Interviewer: The target is a phosphate ABC transporter substrate-binding protein from Methylomonas.

Target sequence: MLWLDTGTAQPRIAVIVHPDSSFTDLSQKQVVDIYMGRLLSLPNNHIPLPLDQQGGSPLREHFYETLTEKPLAQINAYWARLMFSGRATPPRMLPDSFSVLQAVSQNRDAIGYVEEDKVTAAVRVLFYIE

Starting nanobody: QVQLQESGGGLVQPGGSLRLSCAASGFTSSSYSMNWVRQAPGEGREWVSSIYSGSGNTYYADSVKGRFTIARDNVKNTLYLLMDSLKSDDTAVYYCARAPRIIWVGRPLEISWGQGTQVTVSS

Designer: All structures and binding effects here are computed predictions, not experimental measurements.

Interviewer: Numbering each chain sequentially, what about mutating the binder's valine 105 to leucine?

Designer: This CDR3 valine rests against target Val125, Leu126 and Tyr128, sharing a backbone hydrogen bond with Leu126. Leucine is predicted to impair binding, so valine stays. The variant has no reliable pose, but the site may prefer a compact side chain suited to strand pairing.

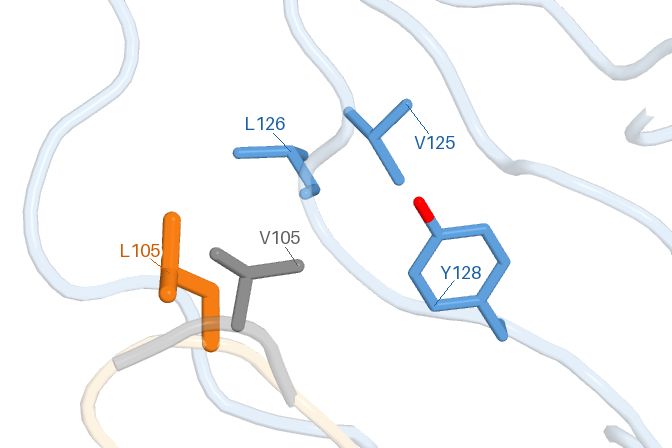
Valine 105 to leucine on the earlier pose, with the old side chain gray, the new orange, and target Val125, Leu126 and Tyr128 blue. These views use one predicted model apiece and draw its polar contacts as dashes; the description keeps to bonds found in a majority of the models.

Interviewer: And asparagine 57 to proline, in CDR2?

Designer: The asparagine has no lasting contact with the target. A large drop in affinity is expected, and the mutation is discarded. With the binder's placement uncertain, the contacts offer no explanation.

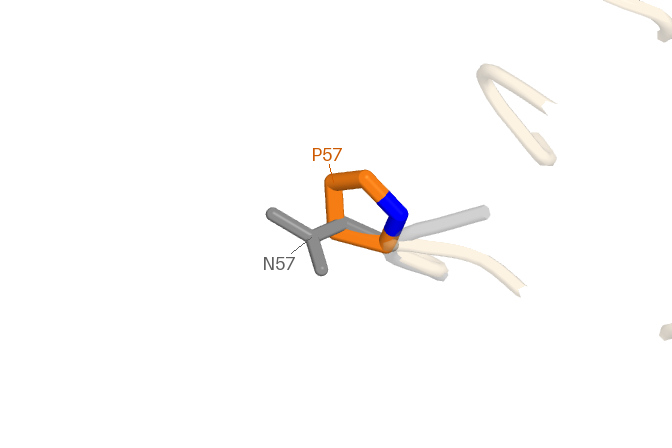
Asparagine 57 to proline, overlaid on the earlier pose.

Interviewer: How about proline 100 to glutamine?

Designer: This CDR3 proline only grazes target Glu130. Replacing it is predicted to impair binding severely, so it remains. No dependable pose emerges; perhaps the proline ring holds the loop in shape.

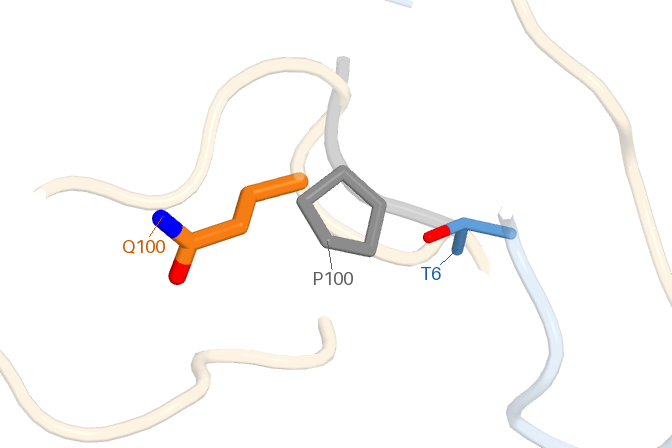
Proline 100 to glutamine on the earlier pose, near target Thr6.

Interviewer: What does arginine 107 to tyrosine do?

Designer: The arginine, also in CDR3, hydrogen-bonds to the backbone of target Leu26. Tyrosine is expected to reduce affinity sharply and is rejected. Its contacts are unclear, though a rigid ring may be unable to reproduce that bond.

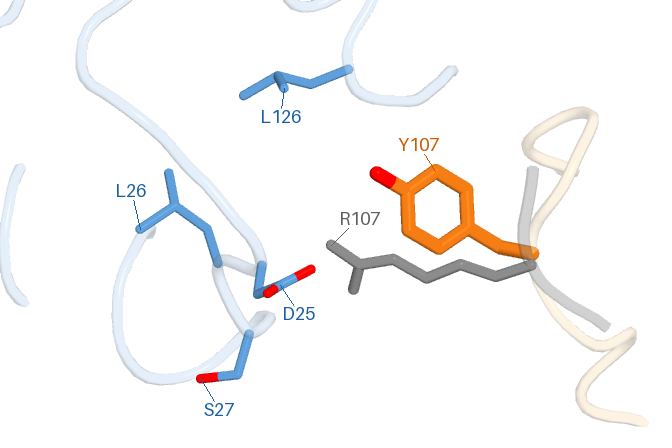
Arginine 107 to tyrosine on the earlier pose, with target Asp25, Leu26, Ser27 and Leu126.

Interviewer: And glutamate 110 to proline?

Designer: This CDR3 glutamate makes no consistent target contact. The mutation is predicted to improve binding, giving a new best design so far. Proline has no steady partner either, but binder Ile102 gains contact with target Leu67, while binder Trp47 loses target Met1. Proline restricts the backbone, so it may help by stiffening the loop.

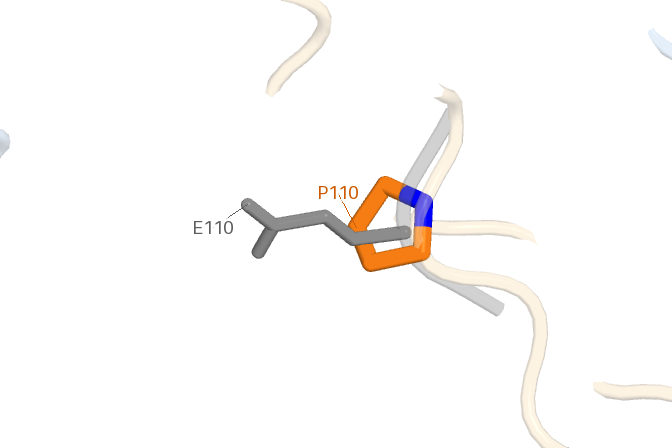
Glutamate 110 to proline in close-up.

Interviewer: What comes of alanine 99 to arginine?

Designer: The alanine, early in CDR3, just brushes target Leu4. Arginine is expected to enhance affinity and is carried forward with Pro110. It forms a salt bridge with target Glu130, which plausibly outweighs a lost hydrogen bond between binder Arg101 and target Thr66.

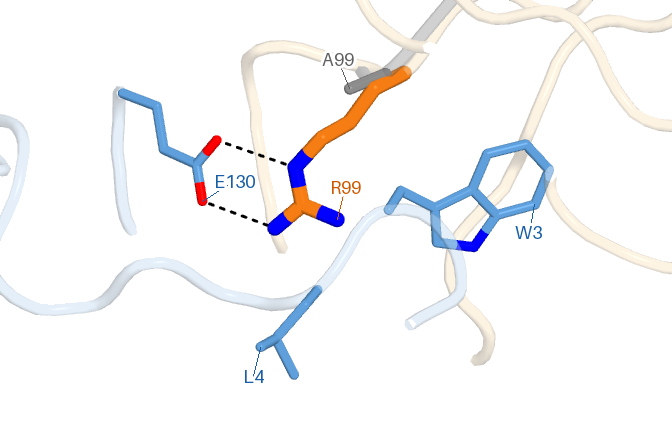
Alanine 99 to arginine, with target Trp3, Leu4 and Glu130.

Interviewer: What about arginine 101 to serine, in the same loop?

Designer: This arginine lies against target Thr66, and its backbone hydrogen-bonds to that of target Glu130. Serine is predicted to impair binding, so arginine stays. The backbone bond survives but the Thr66 contact goes, probably because serine is too short.

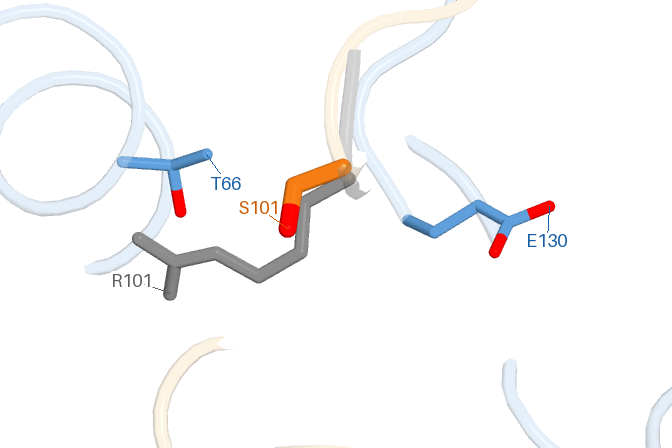
Arginine 101 to serine, with target Thr66 and Glu130.

Interviewer: And isoleucine 111 to valine?

Designer: Late in CDR3, the isoleucine touches target Trp3. Expected affinity is about the same, and the best design so far is unchanged. Valine, one carbon smaller, loses the contact, suggesting that the other binder residues around Trp3 suffice.

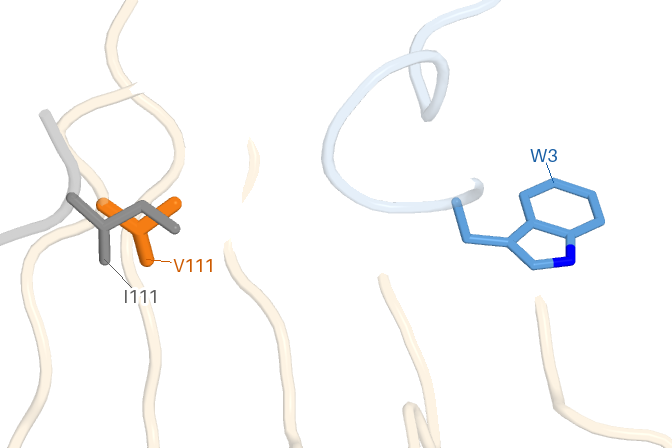
Isoleucine 111 to valine, beside target Trp3.

Interviewer: How does arginine 101 to aspartate fare?

Designer: Again the starting contacts are packing with target Thr66 and a backbone bond with Glu130. Aspartate is predicted to impair binding greatly and is dropped. There is no trustworthy pose, but a negative charge so near Glu130 could be repelled.

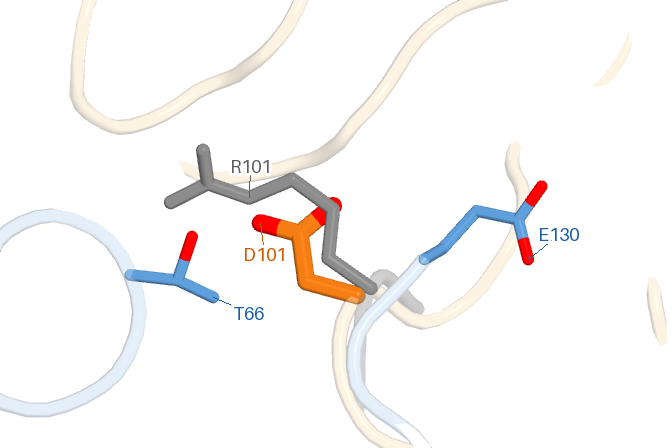
Arginine 101 to aspartate, with target Thr66 and Glu130.

Interviewer: What about valine 105 to tyrosine?

Designer: The valine still sits among target Val125, Leu126 and Tyr128, paired with the Leu126 backbone. This variant is expected to reduce affinity markedly, so valine is retained. Tyrosine keeps only the backbone bond. Together with the leucine result, that suggests larger side chains fit this surface poorly.

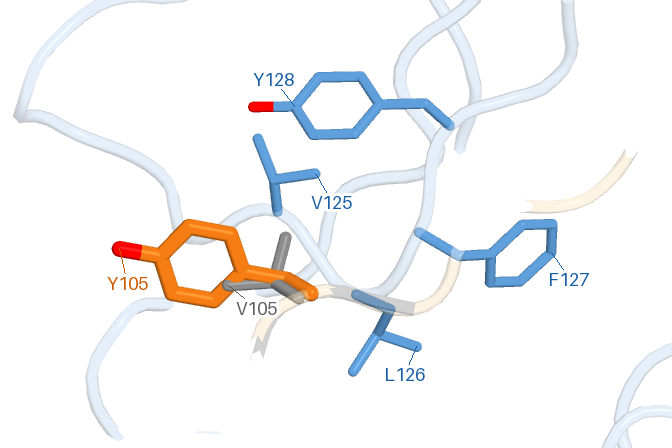
Valine 105 to tyrosine, with target Val125, Leu126, Phe127 and Tyr128.

Interviewer: And arginine 101 to alanine?

Designer: This replaces the same partner of target Thr66 and Glu130. Alanine is predicted to impair binding and is not adopted. Like serine, it keeps the backbone bond and loses Thr66, although binder Ser55 gains a hydrogen bond to target Gln10. Arginine's reach, and possibly its charge, seems to matter.

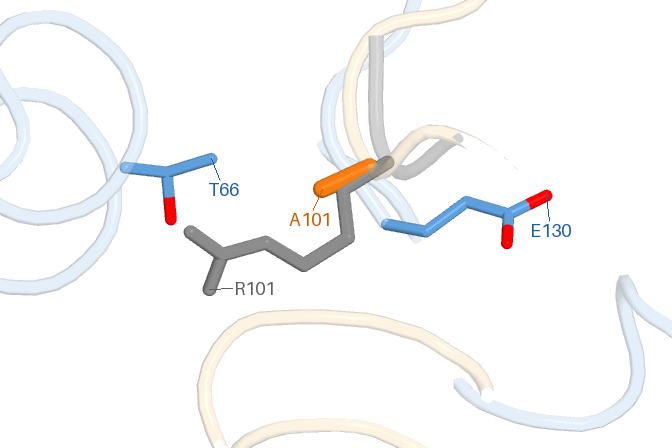
Arginine 101 to alanine, with target Thr66 and Glu130.

Interviewer: What happens with asparagine 35 to glycine, in CDR1?

Designer: The asparagine lies against target Trp3. Predicted binding is essentially unchanged, and asparagine stays. Glycine gives up that contact, and binder Trp113 also loses touch with Trp3, so this patch appears to tolerate some trimming.

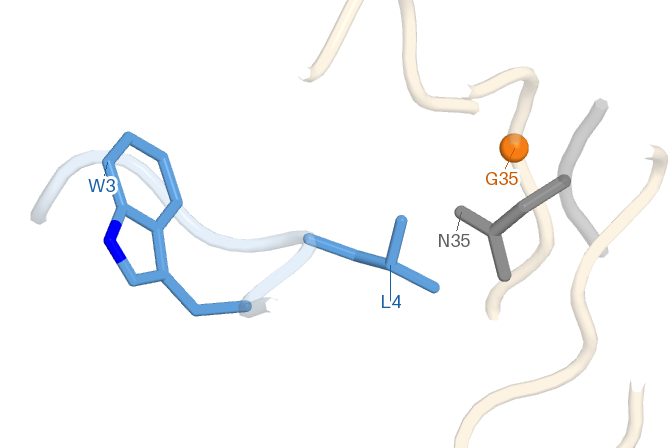
Asparagine 35 to glycine, with target Trp3 and Leu4.

Interviewer: And arginine 99 to glycine?

Designer: That arginine supplies the salt bridge to target Glu130. Removing it is expected to reduce affinity steeply, so it is kept. The variant cannot be placed with confidence, but glycine has no charged side chain and may also loosen the loop.

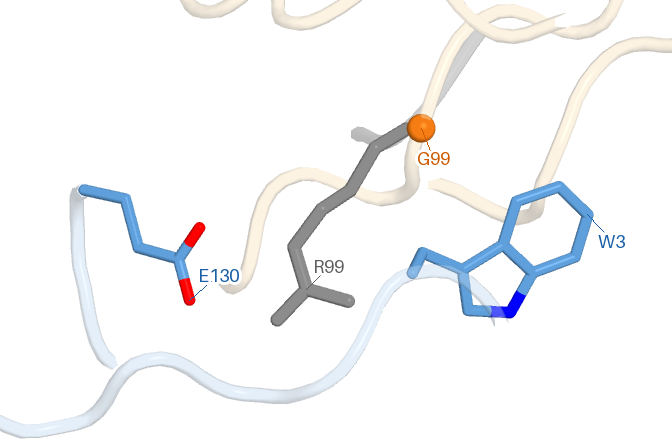
Arginine 99 to glycine on the earlier pose, with target Trp3 and Glu130.

Interviewer: What does asparagine 57 to proline do in the best design so far?

Designer: The asparagine still lacks a steady target partner. This time proline is predicted to improve binding, and it is carried forward. It settles against target Ala9. Binder Ser33 now touches target Gly7, binder Ser53 makes a backbone hydrogen bond with that glycine, and binder Arg99 bonds to the backbone of target Trp3. The same mutation fares far worse without Pro110 and Arg99, so one or both may set up a geometry in which a stiffer CDR2 helps.

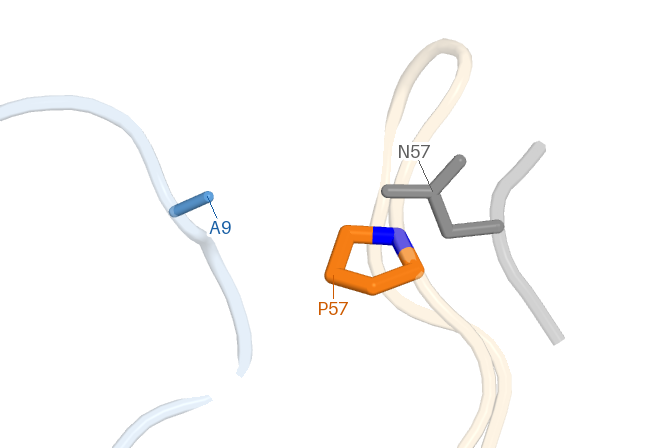
Asparagine 57 to proline, beside target Ala9.

Interviewer: How about leucine 109 to valine?

Designer: This CDR3 leucine meets target Leu4. Valine is expected to reduce affinity, so leucine stays. The Leu4 contact disappears and the binder shifts. Its Ser33 leaves target Gly7, and its Tyr52 trades target Thr6 and Gly7 for Glu130. Binder Ser31 gains a hydrogen bond to target Glu69, and binder Arg99 leans on target Trp3. Leucine's extra length may anchor the earlier orientation.

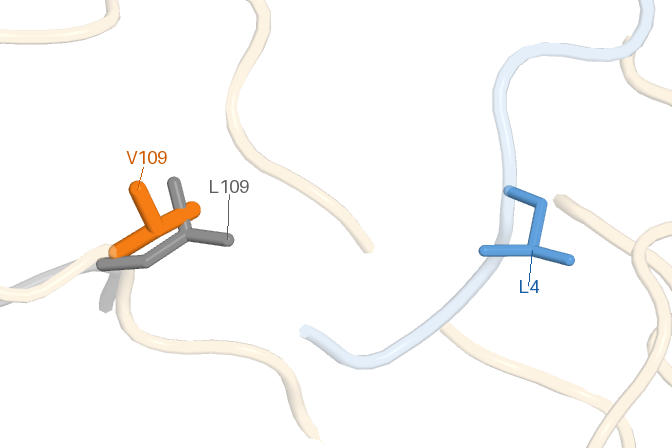
Leucine 109 to valine, beside target Leu4.

Interviewer: Where does that leave the design?

Designer: The overall best combines glutamate 110 to proline, alanine 99 to arginine and asparagine 57 to proline. Together they are predicted to improve binding greatly over the start, with a confidently modelled interface.

Final sequence: QVQLQESGGGLVQPGGSLRLSCAASGFTSSSYSMNWVRQAPGEGREWVSSIYSGSGPTYYADSVKGRFTIARDNVKNTLYLLMDSLKSDDTAVYYCARRPRIIWVGRPLPISWGQGTQVTVSS

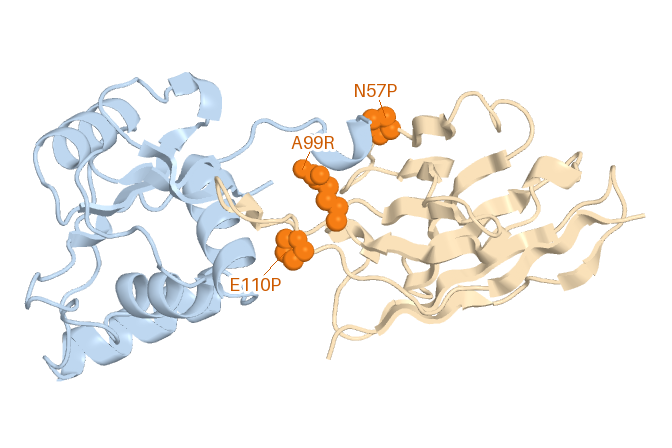
The whole final complex, with the target pale blue, the binder pale orange and the mutated side chains as orange spheres.

Interviewer: What does this target want from a binder?

Designer: The predictions favor a CDR3 whose backbone at positions 101, 103 and 105 pairs with target Glu130, Tyr128 and Leu126. Alongside, the binder's hydrophobic Ile102 and Trp104 cover target Gln28 and Phe127. Compact valine is preferred at 105, with arginine at 99 for the salt bridge, at 101 to reach target Thr66, and at 107 to bond to the target backbone.

The target's N-terminal stretch provides the other main surface. Binder Val37, Trp47 and Trp113 surround its Trp3, binder Leu109 reaches its Leu4, and binder Tyr52 lies along Thr6 to Ala9. Proline is favored at binder positions 100 and 110, and at 57 in the design already carrying Arg99 and Pro110.

Smaller residues at 35 or 111 appear tolerated but bring no gain. The predictions argue against bulk at 105, tyrosine at 107, shortening 99, 101 or 109, and placing an acidic side chain at 101, next to the target's Glu130.